The target is a thioredoxin family protein from Bacillaceae.

Target sequence: MMEWKLEQWREEVEKAESVFLYLYTPLCGTCMVASKMLTIITAMKPELKFGKMDMNYAKDLARQYQIESVPCLLVINNKEVKEKVYRFESVPHLLTICQSHTSL

Starting nanobody, numbered sequentially rather than by an antibody scheme: QVQLQESGGGLVQPGGSLRLSCAASGFTVNDYSMSWVRQAPGEGREWVSSILPGSDITFYAKSVKGRFTIARDNVKNTLYLLMDSLKSDDTAVYYCAKADRVGGEPRFSWGQGTQVTVSS

In silico complex, binder last:
């Protein structure tokens, strides 16, 4: 997953129908586990638009989307938040979430 | 020069409360993302809570949400962690961390830590 800055995030949301943003902090051990799961998904589904962002530098995004914790997967479809995922249970579970918010 | 000094740790009974302080010098606490991280004996560091610069935007680990509160006092340039309903699992050294604004790699400045022990 590519590290996105706020401007890159805004560009991707404008361009893509579905966009997935993984929110983390380097201080968070459970974020490492979540990152591994999402890396598997990005390898399985390279057509999905995934990025990651360090929440320590993402105040405006945290305010805009009312992010409450990390790790968090932010699911955007047609420029609207469809889901904020805080529970990273398994790769099949996360894959189902990602596919359910993809138009095709 | 950036300095962080934690204090307020101690021995407390289960169900008790404690307030940790992190006195900061060499920078303005309100300008940076500030965090509490803890380390129990024989374990890796566990992120506890963060507060974002110039805001009341706060994050909590699932293990402490609803029991712990992060706050800052801009007059005293001090970060706090209010800990309620303490459990034995909360026993750890608690560190204050400052997120640096150095480009490229995330970097953190750390305090020396304060010991919290929850035991009957």
């Amino acid at each position: 997953m590519m590290e996105w800055k706020l401007e890159q995030w805004r560009e991707e949301v404008e361009k893509a129908e579905s966009v997935f943003l993984y929110l983390y902090t380097p201080l968070c051990g459970t974020c490492m586990v979540a990152s591994k799961m999402l890396t598997i998904i990005t390898a399985m589904k390279p057509e999905l638009k995934f990025g990651k962002m360090d929440m320590n530098y993402a105040k405006d995004l945290a305010r805009q989307y009312q992010i409450e914790s990390v790790p968090c997967l932010l699911v955007i479809n047609n420029k609207e938040v469809k889901e904020k995922v805080y529970r990273f249970e398994s790769v099949p579970h996360l894959l189902t979430i990602c596919q359910s918010h993809t138009s095709l | 020069q950036v300095q962080l000094q934690e204090s307020g740790g101690g021995l407390v009974q289960p169900g008790g409360s404690l307030r940790l302080s992190c006195a900061a010098s060499g920078f303005t606490v309100n300008d940076y993302s500030m965090s509490w991280v803890r380390q129990a004996p024989g374990e890796g560091r566990e992120w506890v809570s963060s507060i974002l610069p110039g805001s009341d935007i706060t994050f909590y680990a699932k293990s402490v949400k609803g029991r712990f509160t992060i706050a800052r006092d801009n007059v005293k340039n001090t970060l706090y962690l209010l800990m309620d309903s303490l459990k034995s699992d909360d026993t750890a050294v608690y560190y204050c961390a400052k997120a640096d604004r150095v480009g490229g790699e995330p970097r953190f400045s750390w305090g020396q830590g304060t010991q919290v022990t929850v035991s009957s």

All structures and outcomes described here are model predictions, and none comes from an experiment.

## L52W, F59K and P106M

What happens when the binder takes L52W and F59K in CDR2, along with P106M in CDR3?

This mutant is predicted to bind far more weakly than the starting design, which remains the incumbent. Originally, binder L52 rests against target N56 and K59, binder F59 covers target M55, I67, E68 and S69, and binder P106 meets target P26. The mutant cannot be placed reliably on the target, and no single edit can be blamed.

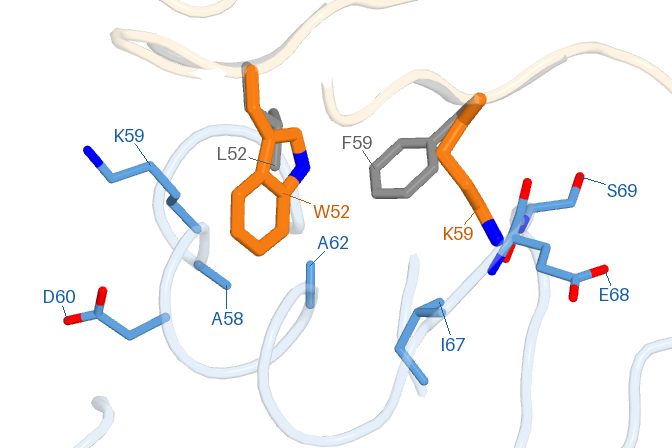
L52W and F59K laid onto the incumbent's pose near target K59, I67 and E68, with old side chains gray, new ones orange and target residues blue. Here and below, any dashes link polar atoms that lie close in one sampled model; the text counts only contacts that most of the models share.

## F59R

How does the binder fare with just F59R in CDR2?

Computed binding goes down sharply, and no dependable arrangement of the complex emerges. Although target E68 offers a negative charge nearby, arginine probably suits the nonpolar target residues M55 and I67 much less well than phenylalanine does.

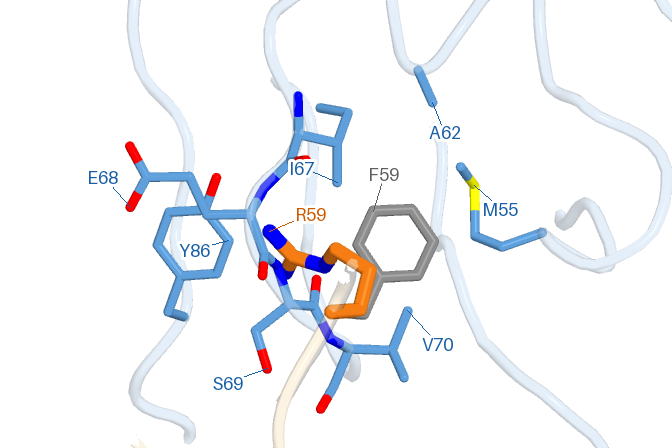
F59R laid onto the incumbent's pose, beside target M55, I67, E68 and S69.

## L52W, T58Y and F108S

What comes of combining L52W and T58Y in CDR2 with F108S in CDR3?

Together they are predicted to be very harmful. In the incumbent, binder L52 contacts target N56 and K59, binder T58 only grazes target E68, and binder F108 lies against target P26 and L27. Serine would remove much of that last nonpolar contact, but the mutant's placement is uncertain and the edits' effects cannot be separated.

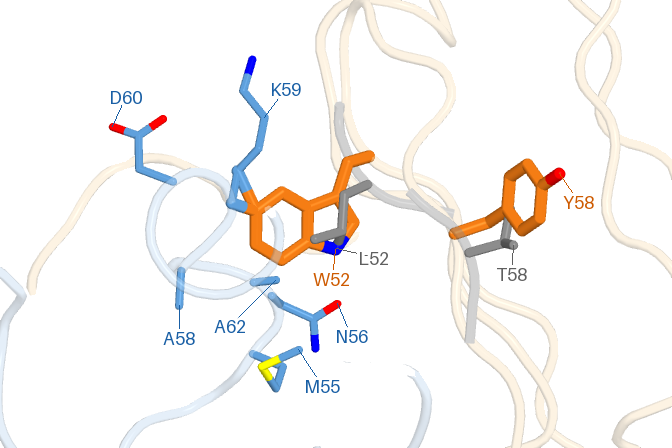
L52W and T58Y with target M55, N56, K59 and A62.

## F59I

How does F59I, which trades a CDR2 ring for a branched aliphatic side chain, compare?

The mutant is predicted to bind more tightly and becomes the incumbent. Isoleucine keeps the contacts with target E68 and S69 while giving up target M55 and I67. Meanwhile, binder L52 reaches target M55, and binder Y60 gains a backbone-to-backbone hydrogen bond with target E68. A smaller nonpolar side chain may let the two backbones approach more closely.

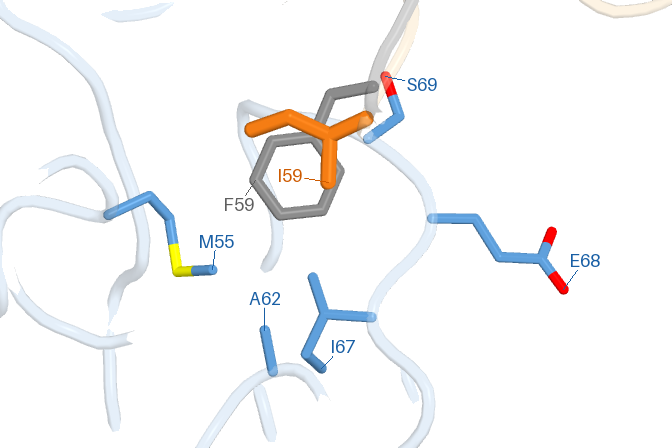
F59I among target M55, I67, E68 and S69.

## S35W, G54W and I59Y

What do S35W in CDR1, with G54W and I59Y in CDR2, do to the incumbent?

The result is expected to be a weaker binder. Where binder S35 only brushes target L27 and N56, tryptophan contacts target T25, P26 and N56 and hydrogen bonds to the last. Binder position 54 stays peripheral. Binder Y59 adds contact with target M55 and a hydrogen bond to the backbone of target I67.

Among other shifts, binder S33 loses its packing against target N56, and binder V37 against target L27. The added bulk may displace useful contacts as it makes new ones, though the responsible edit is unknown.

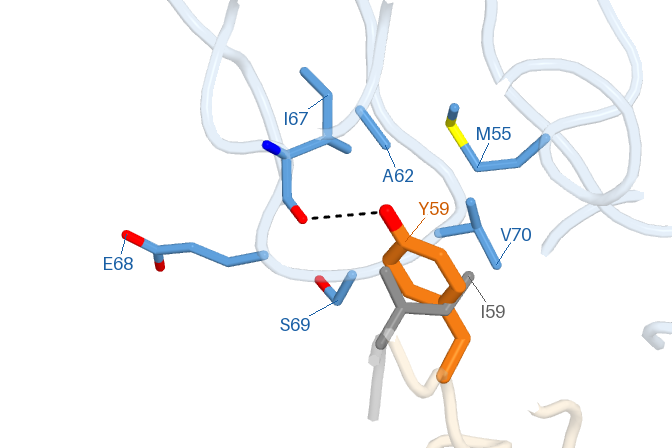
I59Y beside target M55, I67, E68 and S69.

## S33L

What is the effect of S33L in CDR1?

It is predicted to destabilize the complex. Serine hydrogen bonds to target N56, whereas leucine can only lean against it. The backbone hydrogen bonds linking binder P53 to target K59 and binder D100 to target Y57 also disappear. A new contact between binder I59 and target M55 apparently does not make up for these polar interactions.

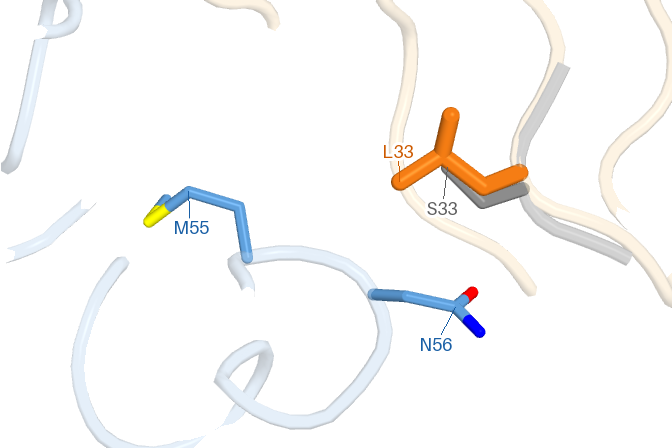
S33L next to target M55 and N56.

## F108M

How does the complex respond to F108M in CDR3?

Computed binding goes down. The phenylalanine ring sits against target P26 and L27, but methionine finds no lasting contact. Neighboring interactions rearrange too: binder V37 loses target L27, while binder W47 gains a backbone hydrogen bond to it. A flexible chain seems a poor substitute for a broad, rigid ring on this patch.

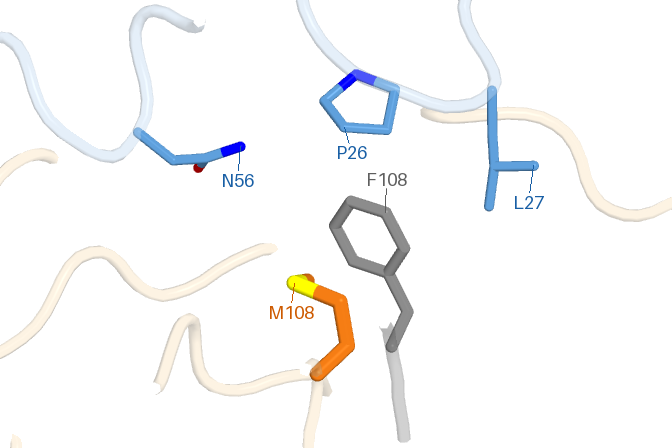
F108M near target P26, L27 and N56.

## S33D

What if S33D puts a negative charge into CDR1?

The mutant is expected to be a much weaker binder. The incumbent's serine hydrogen bonds to target N56, while the aspartate version has no trustworthy placement. Aspartate can accept hydrogen bonds, but burying its charge against a neutral partner is probably costly.

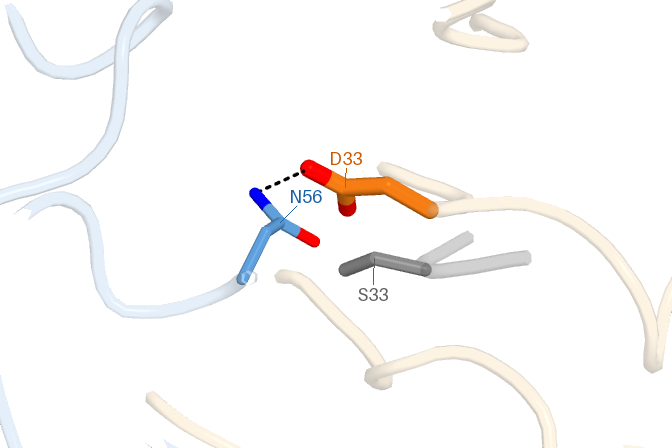
S33D with target N56.

## R101L

Where does R101L in CDR3 leave the design?

This edit is predicted to be harmful. Arginine lies against target Y57, and leucine keeps that contact, adds a backbone hydrogen bond to it and reaches target N56. More of CDR3 also engages target Y57, but contacts vanish between binder W47 and target T25, binder L52 and target M55, and binder A99 and target N56. The contacts alone do not explain why the balance is unfavorable.

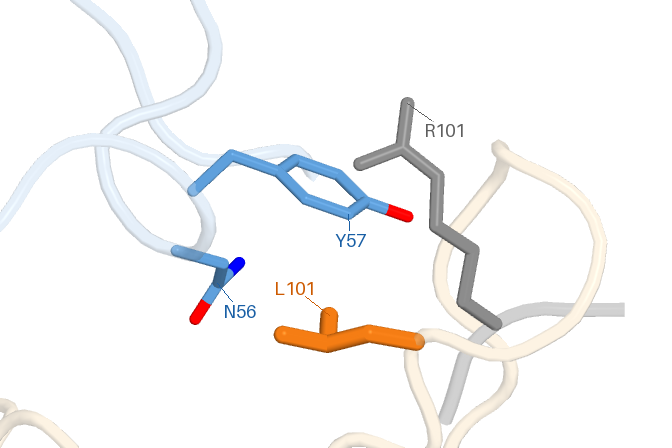
R101L beside target N56 and Y57.

## S35D

What follows from S35D in CDR1?

It is predicted to destabilize the complex greatly. Serine makes only glancing contact with target L27 and N56, whereas aspartate presses against target L27. Binder L52 also loses target M55, and binder A99 loses target N56. The likely cost is a charge that must shed water to sit beside a nonpolar side chain.

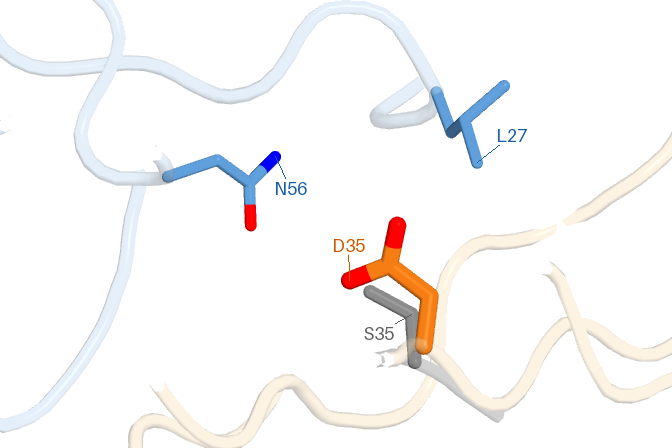
S35D near target L27 and N56.

## F108L

How does leucine do in CDR3, with the edit F108L?

This mutant is predicted to bind far more weakly. Its position on the target is unresolved, so nothing can be said about what replaces the ring's contacts with target P26 and L27. Taken with F108M, the result suggests that being nonpolar is not enough here and that the ring's shape matters.

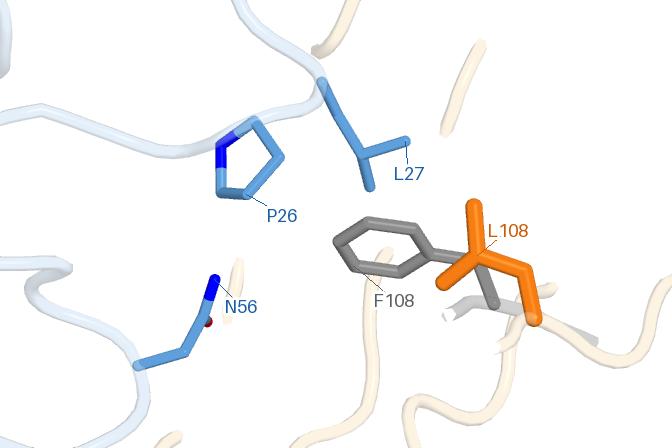
F108L with target P26, L27 and N56.

## I59L

What difference does I59L make, moving a side-chain branch in CDR2?

The edit is predicted to be helpful, and this mutant takes over as the incumbent. Isoleucine contacts target E68 and S69, while leucine contacts target I67 and E68. Binder L52 lets go of target M55, but the backbone bond between binder Y60 and target E68 survives. Leucine plausibly reaches the nonpolar target I67 without crowding that bond.

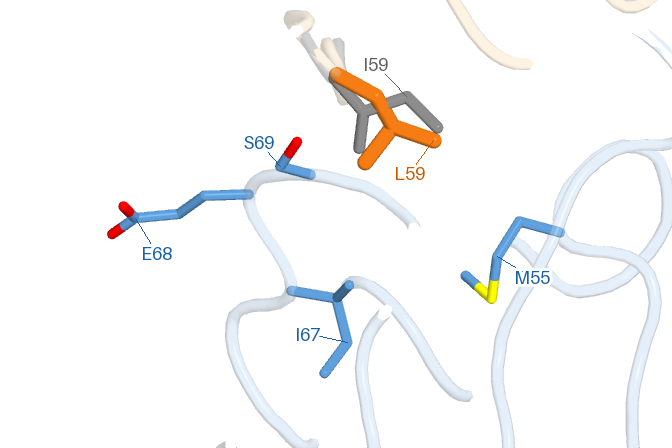
I59L among target M55, I67, E68 and S69.

## L59W

What happens when L59W enlarges that same CDR2 side chain?

Computed binding goes down by a large margin. Tryptophan retains target I67 and E68, adds target M55 and A62, and hydrogen bonds to the backbone of target I67. However, binder Y60 loses its backbone bond to target E68. That bond is also absent with phenylalanine, which suggests that backbone pairing is worth more here than extra side-chain contact.

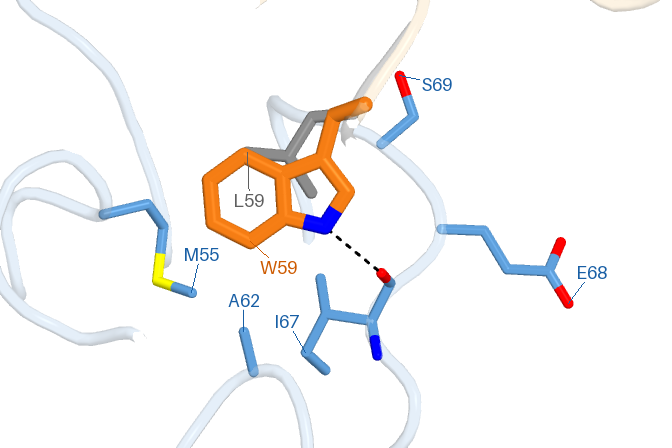
L59W beside target M55, A62, I67 and E68.

## S33R

How does the incumbent take S33R, a positive charge in CDR1?

The edit is predicted to be very harmful. It removes the hydroxyl that bonds to target N56, and the mutant cannot be positioned with any certainty. Since leucine and aspartate also fall short of serine, this site seems to favor a small, neutral, polar side chain.

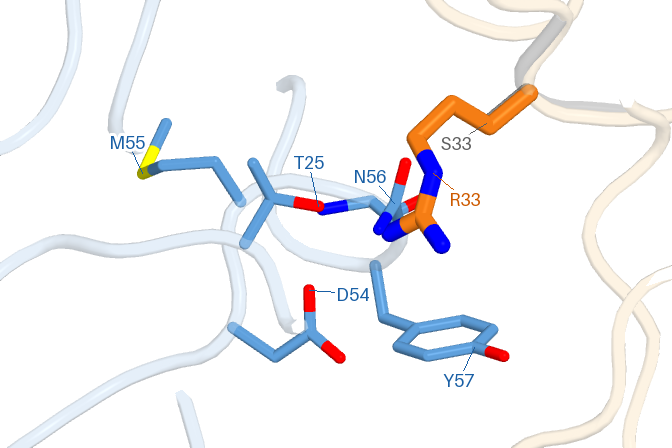
S33R laid onto the incumbent's pose, near target D54, M55, N56 and Y57.

## N30D, D100A and R101E

What results from N30D in CDR1 together with D100A and R101E in CDR3?

The mutant is expected to be a stronger binder, and all three edits pass into the incumbent. The contacts do not explain the gain. Both before and after, binder position 30 has no stable partner, position 100 makes a backbone hydrogen bond to target Y57, and position 101 only skims that tyrosine. The binder's more negative net charge might contribute, but no edit can be credited individually.

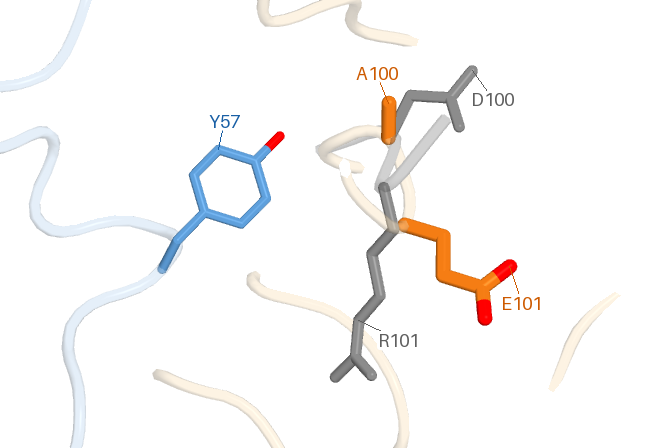
D100A and R101E next to target Y57.

## S35P

What does S35P do in CDR1?

The mutant is predicted to bind much more weakly. Serine's faint contacts with target L27 and N56 fade with proline. Despite some gains elsewhere, the backbone hydrogen bonds from binder P53 to target K59 and from binder Y60 to target E68 are lost. Proline restricts the backbone and lacks an amide hydrogen, so it may distort the binding surface well beyond its own site.

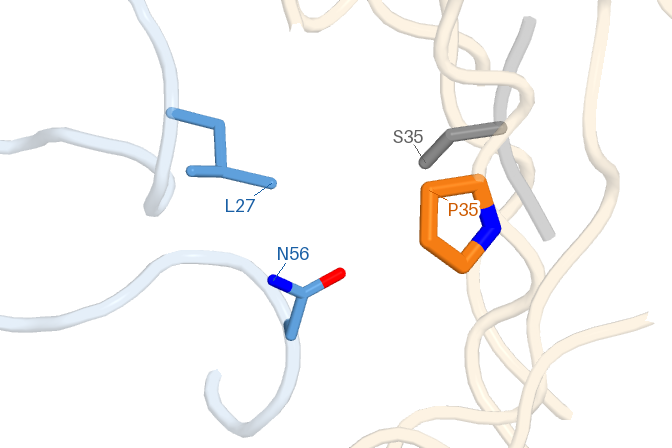
S35P near target L27 and N56.

## What the predictions favor

The best design carries N30D, F59L, D100A and R101E, and is predicted to bind far more tightly than the starting nanobody.

Its sequence: QVQLQESGGGLVQPGGSLRLSCAASGFTVDDYSMSWVRQAPGEGREWVSSILPGSDITLYAKSVKGRFTIARDNVKNTLYLLMDSLKSDDTAVYYCAKAAEVGGEPRFSWGQGTQVTVSS

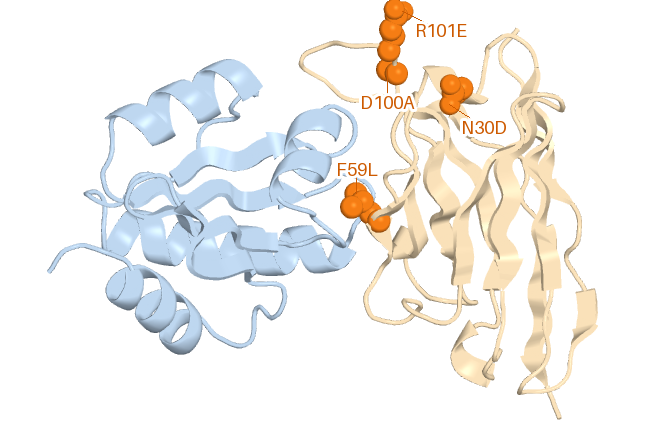
The whole final complex, with the target pale blue, the binder pale orange and the side chains that differ from the start as orange spheres.

The predictions favor a nonpolar surface around target L27, formed by binder V37, W47, F108 and W110. Of these, only F108 is varied, and its ring does better than methionine or leucine. At binder position 59 they favor a medium-sized aliphatic side chain, leucine ahead of isoleucine, apparently because it leaves binder Y60 free to pair with the backbone of target E68.

Near target N56, they favor small, neutral, polar side chains: binder S33 for its hydrogen bond, and binder S35 even though it makes little contact. Binder D30, A100 and E101 are supported only as a set, which keeps the backbone hydrogen bond to target Y57.

The predictions disfavor a charge or a leucine at binder position 33, aspartate or proline at 35, and arginine or a large ring at 59. Extra contacts are a poor guide on this target, since several mutants that add them also disturb existing ones and are predicted to bind more weakly.